The target is a putative anti-sigma-B factor antagonist, or anti-anti-sigma-B factor, from Legionella, and the binder is a nanobody.

Target sequence: MTDFVFEPAERMTFATVDADRKRLSSFYRSAAQQGSITINLEKVQHCDSAGLALLIEAKRLARQFNRTCKITGMSRQLAALAEFCRVSNLLAND

Starting nanobody: QVQLVESGGGLVQAGGSLRLSCAASGRTFSIKFMGWFRQAQGKEREFVATIDWKDGSRYYTNSVKGRFTISRDDATNTVYLQMNSLKPEDTAIYYCAALLSGDDYNVFDPNDYNYWGQGTQVTVSS

Predicted structure:
Amino acid sequence: MTDFVFEPAERMTFATVDADRKRLSSFYRSAAQQGSITINLEKVQHCDSAGLALLIEAKRLARQFNRTCKITGMSRQLAALAEFCRVSNLLAND
Amino acid sequence: QVQLVESGGGLVQAGGSLRLSCAASGRTFSIKFMGWFRQAQGKEREFVATIDWKDGSRYYTNSVKGRFTISRDDATNTVYLQMNSLKPEDTAIYYCAALLSGDDYNVFDPNDYNYWGQGTQVTVSS
């Protein structure tokens, strides 16, 4: 079982997240891939509610396929946005 | 019609560093991802790292996280793999690969990559 790291670029916004959603979905649907993904947010400088939705979707897909998704490197600003939108518990790691 | 030319492989002691380069030519405007796979003797080709050609998002296998860094140069259509803290288990042939198109692809799956280089040997001695 191989684990992977996804390291998004500087922007996770309405303009950018559709492609990321498709890639995560394809990964989890692939029968050839049985590993988990860690999403490392260290490079992310701009995130809006669409970016948060992507992270929530990643967690949901992982659960749907009996796998794990860990989120690391969340900035203070991003954590504050998640708290403001009342989704911090949905992004928590086990 | 994309051609990939790798360079930078060689023999290095454990703990050492190497930098691999891969230059793309031809119809490069369709490239979505460029990255690296490796194949150790007696094993299947495995994913190492890839970079999204448009937004620069990076993907790694967990075993190289923190040691390897993938990067690119738009001006020369070149992808680089900086390999630090090399271990004997990193010994393999490293292949550059490009994923050009498709609606349903897995960036970790070698079968979804359309073009491949000839490979460059990396040997890490203890």
């Amino acid at each position: 079982m191989t684990d992977f790291v996804f390291e998004p670029a500087e922007r996770m916004t309405f303009a950018t997240v559709d492609a990321d959603r498709k890639r995560l979905s394809s990964f989890y649907r692939s029968a050839a891939q049985q590993g988990s993904i860690t999403i490392n947010l260290e490079k992310v400088q701009h995130c809006d509610s669409a970016g948060l939705a992507l992270l929530i979707e990643a967690k949901r897909l992982a659960r749907q396929f009996n796998r794990t998704c860990k989120i690391t490197g969340m900035s203070r600003q991003l954590a504050a946005l998640a708290e403001f939108c009342r989704v911090s518990n949905l992004l928590a790691n086990d | 019609q994309v051609q990939l030319v790798e360079s930078g492989g060689g023999l290095v002691q454990a703990g050492g560093s190497l930098r691999l380069s891969c230059a793309a030519s031809g119809r490069t405007f369709s490239i979505k991802f460029m990255g690296w796979f490796r194949q150790a003797q007696g094993k299947e080709r495995e994913f190492v790292a890839t970079i999204d050609w448009k937004d620069g998002s990076r993907y790694y296998t967990n075993s190289v996280k923190g040691r390897f860094t993938i990067s690119r140069d738009d001006a020369t259509n070149t992808v680089y793999l900086q390999m630090n803290s090399l271990k004997p288990e990193d010994t393999a042939i490293y292949y550059c690969a490009a994923l050009l198109s498709g609606d349903d692809y897995n960036v970790f799956d070698p079968n979804d990559y359309n073009y491949w280089g000839q490979g460059t040997q990396v040997t890490v001695s203890s």

The site spans a strand near the target's N-terminus, including Phe4, Val5, Phe6 and Glu7, and a helix bearing Asp20, Lys22, Arg23, Ser26 and Phe27. Numbering is sequential along each chain and follows no antibody scheme. All structures and effects here are predictions, and none has been checked by experiment.

At the start, the nanobody's Arg58, Tyr60 and Asn62 pair backbone to backbone with the strand. Its Phe33, Asp52, Tyr59 and Tyr105 surround target Arg23, while its Phe108 lies against target Phe4, Phe27 and Ile37. Each mutant is compared with its parent, the best design up to that point.

For S57T, in CDR2, the prediction is that binding is sharply down. The parent's Ser57 hydrogen bonds to the backbone of target Ala9, whereas the mutant has no reliable docked structure. Threonine keeps the hydroxyl but adds a methyl on the beta carbon, so I suspect that branching so near the main chain is awkward here. We keep the parent.

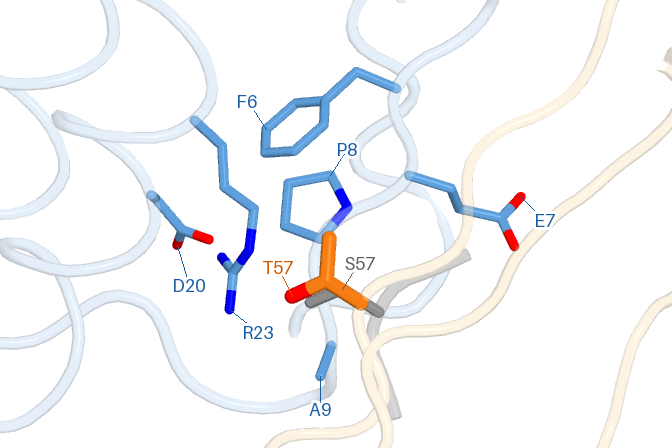
S57T beside target Phe6, Ala9 and Asp20, with the old side chain gray, the new one orange and target residues blue. In every panel, a dashed line is a polar contact in that particular model; the text counts only contacts that most of the models share.

In the model, G56R with R58Y, both in CDR2, appears to compromise binding. Position 56 only grazes target Ala9 either way. Tyr58 keeps the backbone pairing with target Glu7 and adds packing and a hydrogen bond there, though the nanobody's Lys65 leaves target Val5. These contacts do not explain the loss; giving up a flexible glycine might. Neither substitution is kept.

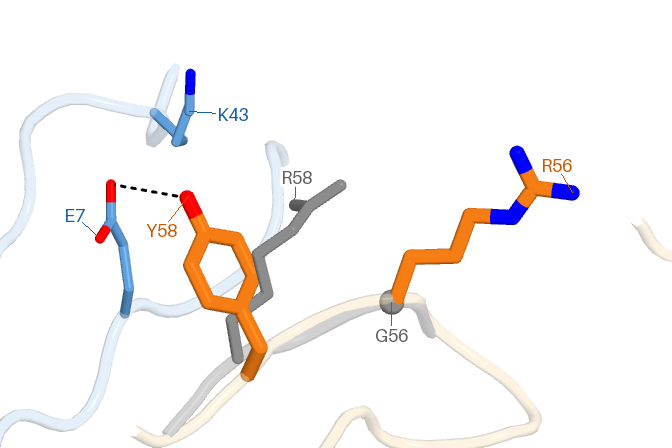
G56R and R58Y with target Glu7 and Lys43.

The predicted outcome of S57D for engagement of the target is an improvement. Asp57 retains the serine's hydrogen bond to the backbone of target Ala9 and also packs against Phe6 and Pro8, while the nanobody's Tyr105 gains a hydrogen bond to target Arg23. The closer fit apparently outweighs having a carboxylate near target Asp20. This mutant becomes the parent.

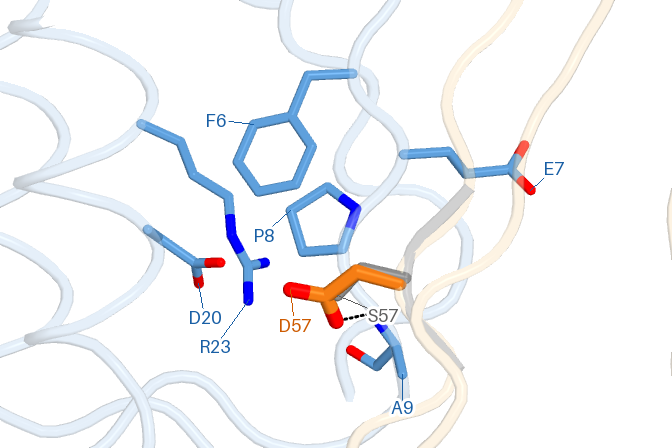
S57D among target Phe6, Pro8, Ala9 and Asp20.

With Y59R in CDR2 and Y105S in CDR3, predicted binding is far down. In the parent both tyrosines hydrogen bond to target Arg23, with Tyr105 also packing on it and Tyr59 on target Phe6. The mutant cannot be placed with confidence. Removing both rings and bringing a positive charge toward an arginine could each do harm, and we keep neither substitution.

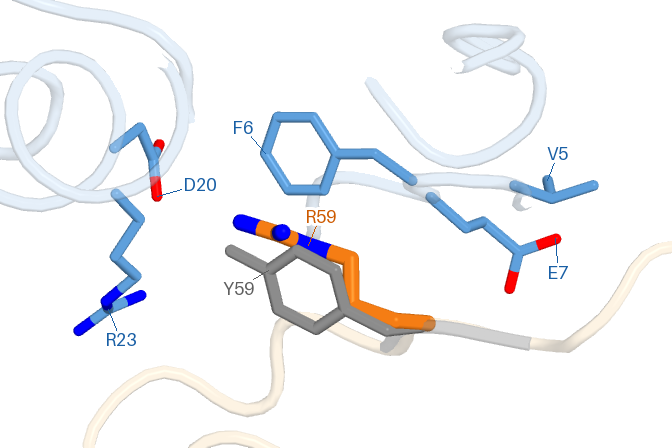
Y59R overlaid on the parent's pose, near target Phe6, Asp20 and Arg23.

D55N in CDR2, together with Y105F, appears to boost binding in the calculation. Position 55 is peripheral before and after, but the amide removes a negative charge near target Asp20. Phe105 gives up the hydrogen bond to target Arg23, keeps the packing, and bonds through its backbone to target Ser26. The nanobody's Asp103 gains a backbone hydrogen bond to Arg23 as its Asp52 loses the salt bridge. The tyrosine hydroxyl thus seems dispensable, though I cannot divide the credit. Both substitutions go forward.

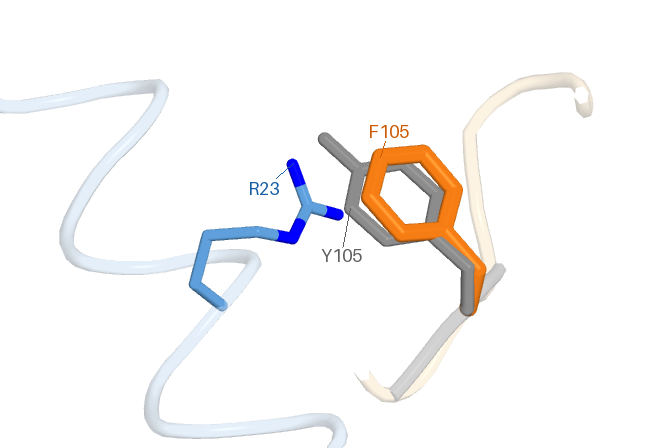
Y105F next to target Arg23.

For N55T with N106L, the computed outcome is a loss. Thr55, like the asparagine, makes only glancing contact. In CDR3, Leu106 packs on target Ser26 and Ser30 where Asn106 hardly reached the surface, but neighboring Phe105 loses its backbone bond to Ser26. The extra bulk may shift the loop against the helix. The parent stands.

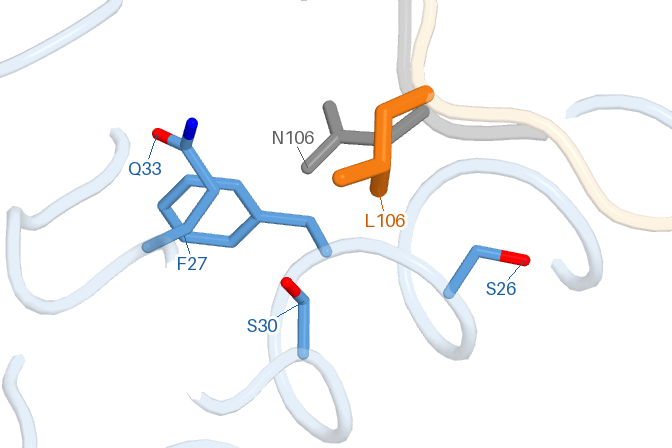
N106L with target Ser26, Phe27, Ser30 and Gln33.

The call on D57L with F105W is that predicted binding drops steeply. No trustworthy complex emerges to compare with the parent's, in which Asp57 bonds to the backbone of target Ala9 and Phe105 rests on target Arg23. Leucine has no polar group to offer that backbone, and tryptophan may be too large; either could be responsible. Both are discarded.

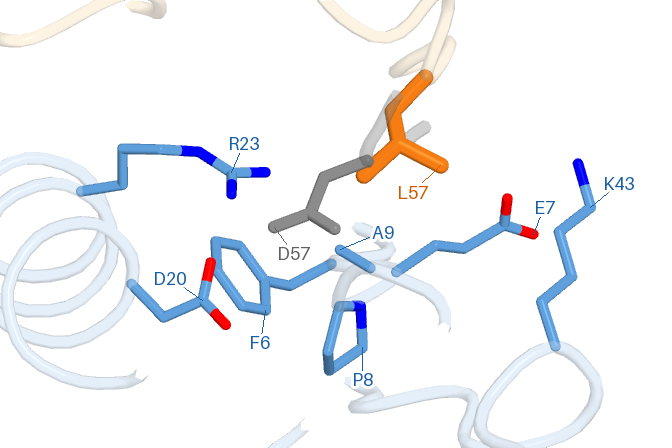
D57L near target Phe6, Pro8, Ala9 and Asp20.

R58K appears neutral in the model. Lysine preserves the backbone pairing with target Glu7, and the arginine's close approach to the like charge of target Lys43 disappears without evident benefit. That makes sense if position 58 works mostly through its main chain. Arg58 stays.

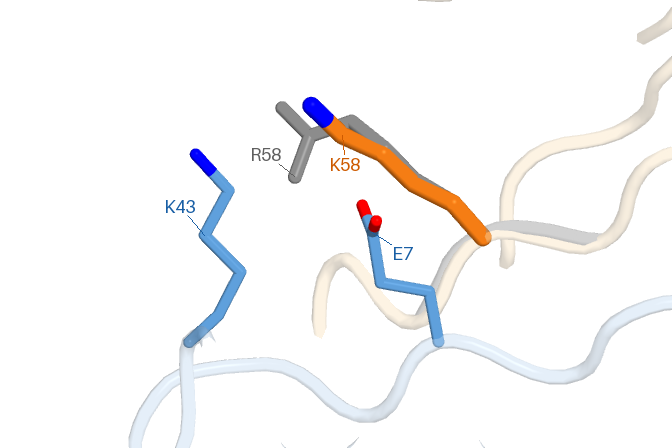
R58K with target Glu7 and Lys43.

The predicted result of R58I with N106Y is a large loss. Ile58 still pairs with target Glu7, and Tyr106 reaches target Phe27 and Gln33, which the asparagine only brushed. But CDR3 loses its hydrogen bonds to the helix, from Asp103 to target Arg23 and from Asp104 and Phe105 to target Ser26. In this parent, the new ring may gain its packing by displacing the loop. Neither substitution is retained.

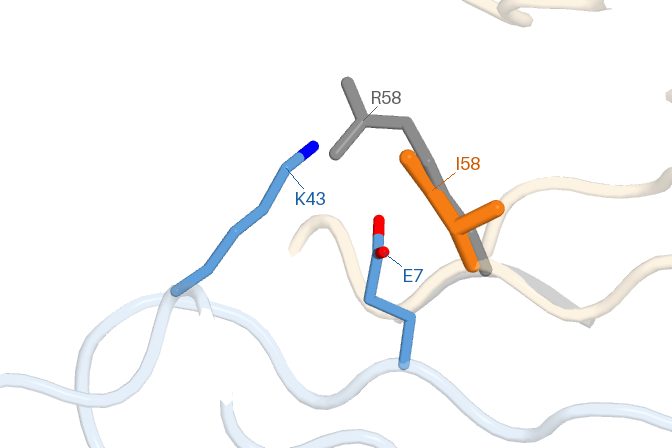
R58I with target Glu7 and Lys43.

For Y59K with F105L, computed binding is heavily down. The parent's Tyr59 packs on target Phe6 and Arg23, and its Phe105 on Arg23; the mutant finds no convincing binding mode. As with Y59R, a cation replaces the ring beside Arg23, which makes position 59 suspect, although both mutants also alter 105. The parent is unchanged.

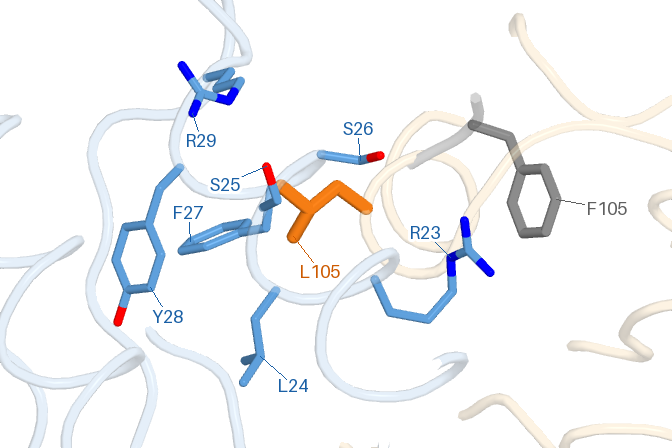
F105L overlaid on the parent's pose, beside target Arg23, Ser26 and Phe27.

Combining F33A in CDR1 with D57S appears to strengthen predicted binding. Ala33 gives up the ring's contact with target Arg23, and the nanobody's Val107 now packs there. The restored Ser57 touches target Phe6 and hydrogen bonds to Asp20, whose charge the aspartate opposed. The nanobody's Asn55 also engages, bonding to Asp20 and the backbone of target Thr16. Serine trailed aspartate earlier, so its success may depend on Asn55, the smaller residue at 33, or both. This is the new parent.

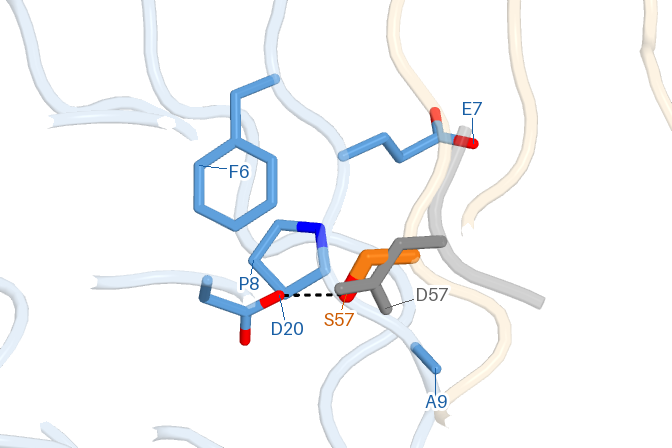
D57S among target Phe6, Pro8, Ala9 and Asp20.

The modelled outcome of F105P with N106P is essentially no change. Pro105 trades ring packing on target Arg23 for a backbone hydrogen bond, while Asp103 loses its own to that residue. Pro106 remains marginal, and the nanobody's Asp104 now packs on target Ala19, near the like charge of Asp18. CDR3 seems able to settle in another way, so the ring at 105 is not essential here. We stay with the parent.

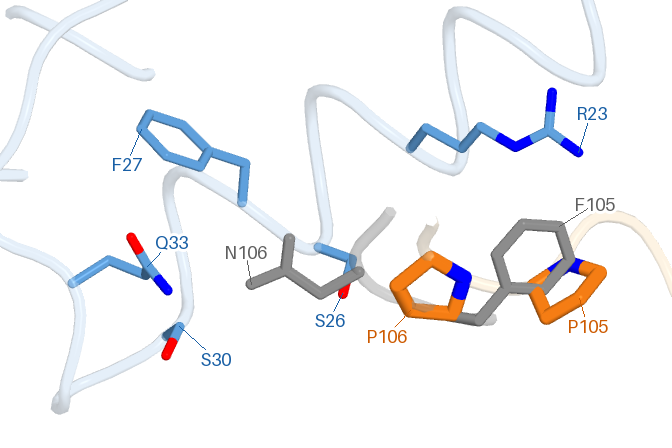
F105P and N106P alongside target Arg23, Ser26 and Phe27.

With D103Y and D104L in CDR3, the prediction is that binding falls a long way. The parent's Asp103 forms a salt bridge with target Lys22 and a backbone bond to Arg23, while Asp104 merely skims the helix. The mutant's placement is too uncertain to interpret. Replacing both acids with bulky, uncharged residues plausibly suits this basic patch poorly, and the pair is dropped.

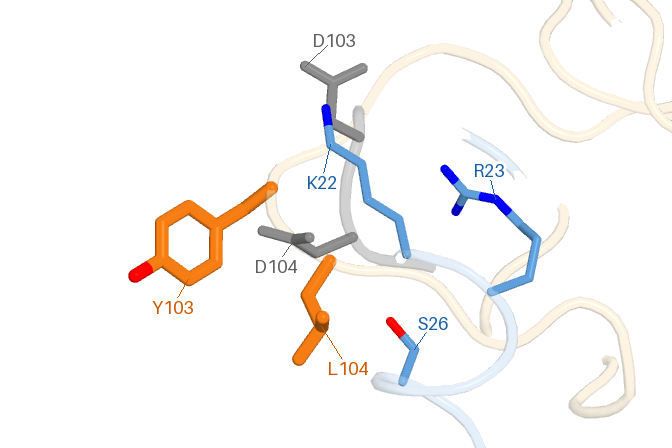
D103Y and D104L overlaid on the parent's pose, with target Lys22, Arg23 and Ser26.

Applied to the present parent, R58I with N106Y appears neutral for predicted binding. Ile58 keeps the backbone pairing but forfeits the arginine's salt bridge to target Glu7 and bond to the Pro8 backbone. Tyr106 packs on target Ser26 and Phe27 and hydrogen bonds to Gln33, while the nanobody's Asp103 releases Lys22 and Arg23. Gains and losses seem to cancel. The same pair was very costly before F33A and D57S, so its effect depends on the background. It is not adopted.

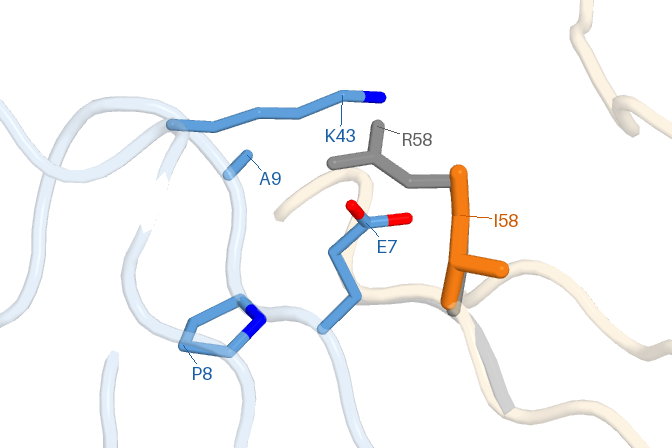
R58I with target Glu7, Pro8, Ala9 and Lys43.

For D104L alone, the computed outcome is no real change. Leu104 packs on target Lys22 and makes a backbone bond to Ser26, where the aspartate was barely in contact, but the nanobody's Asp103 and Phe105 lose their hold on target Arg23. The earlier collapse of the D103Y and D104L mutant therefore probably reflects Tyr103, or the loss of both acids together. Asp104 remains.

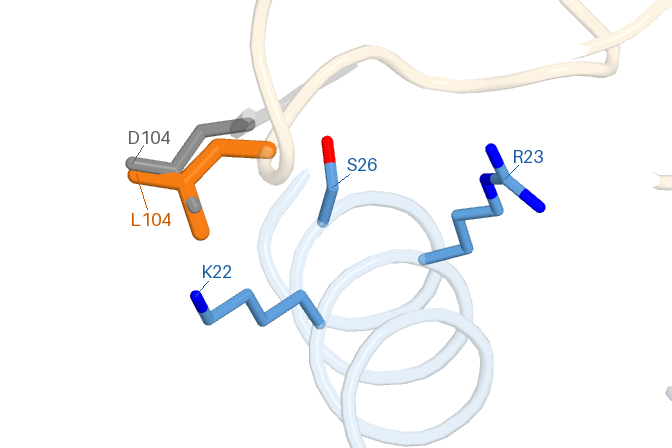
D104L with target Lys22, Arg23 and Ser26.

The call for F105L with F108Y is that predicted binding is flat. Leu105 scarcely reaches target Arg23, on which the phenylalanine packed. Tyr108 preserves the CDR3 contacts with target Phe4, Phe27 and Ile37, adding hydrogen bonds to the Val5 backbone and, through its own backbone, to Gln33. The nanobody's Asp103 loses its salt bridge to target Lys22. Tolerance of Leu105 here points toward Y59K as the earlier problem, though the backgrounds differ. The parent is retained.

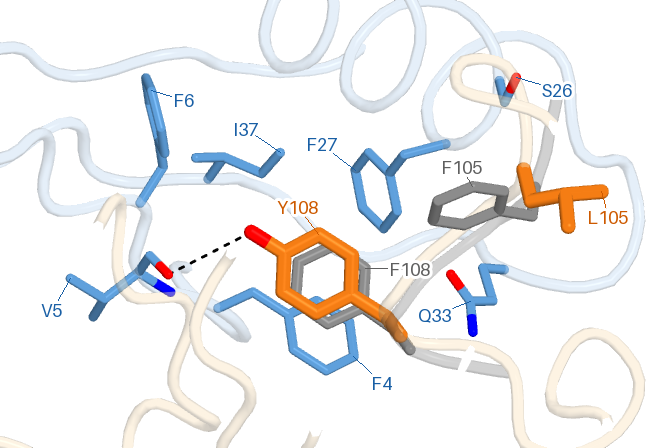
F105L and F108Y with target Phe4, Val5, Phe27, Gln33 and Ile37.

D52L with Y59I, both in CDR2, appears to weaken binding in the model. Leu52 packs on target Ala19 and Arg23 but cannot replace the aspartate's salt bridge to Arg23. Ile59 touches target Phe6 without spanning to Arg23 as the tyrosine did. The nanobody's Val107 also leaves Arg23, and its Phe108 shifts from target Ile37 toward Gln33. A less well enclosed arginine is the likely cost, and neither substitution is kept.

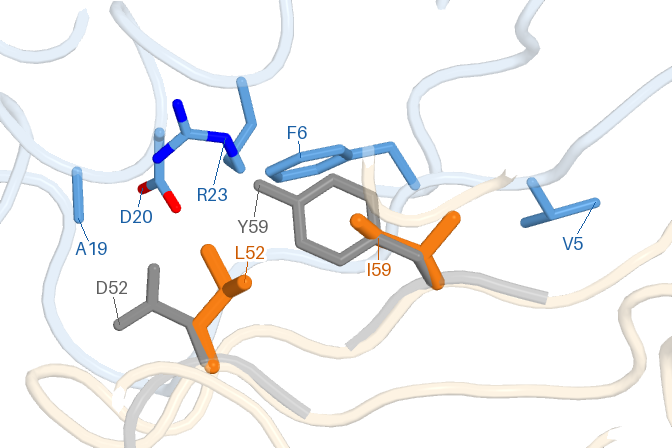
D52L and Y59I with target Phe6, Ala19, Asp20 and Arg23.

The best design overall carries F33A, D55N and Y105F, with position 57 back at serine. It is predicted to bind far better than the starting nanobody, through a confidently modelled interface.

Final sequence: QVQLVESGGGLVQAGGSLRLSCAASGRTFSIKAMGWFRQAQGKEREFVATIDWKNGSRYYTNSVKGRFTISRDDATNTVYLQMNSLKPEDTAIYYCAALLSGDDFNVFDPNDYNYWGQGTQVTVSS

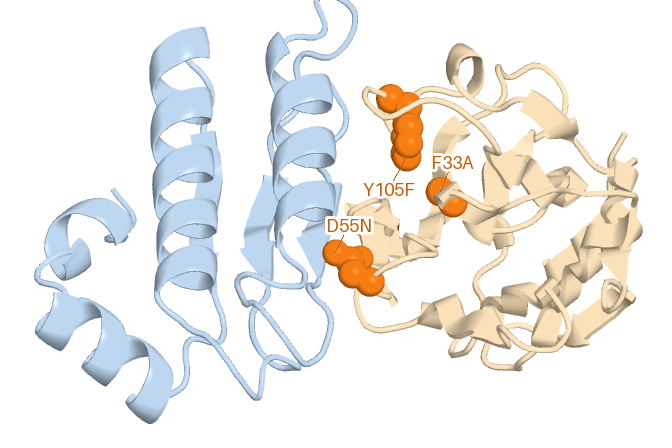
The final complex, with the target pale blue, the nanobody pale orange and side chains that differ from the start as orange spheres.

For this target, the predictions favor a binder that pairs along the strand and encloses Arg23. Nanobody positions 58, 60 and 62 supply backbone bonds to target Glu7, Val5 and Asp3, with some latitude in the side chain at 58. Aromatics cover the hydrophobic patch: binder Phe47 on target Phe4, and phenylalanine or tyrosine at 108 on Phe4, Phe27 and Ile37. Around target Arg23, the favored arrangement is the binder's Asp52 for charge, with Tyr59, Val107 and the more replaceable Phe105 for packing, alongside a small residue at 33. Near target Asp20 it is neutral hydrogen bond donors, Asn55 and Ser57, and opposite target Lys22 an acid at 103.

The predictions argue against threonine at binder position 57 and, less cleanly because other substitutions came along, against leucine there, a cation at 59, stripping Asp52 and Tyr59 together, or replacing both acids at 103 and 104. Bulk at 106 adds contacts, but no mutant carrying it improves predicted binding.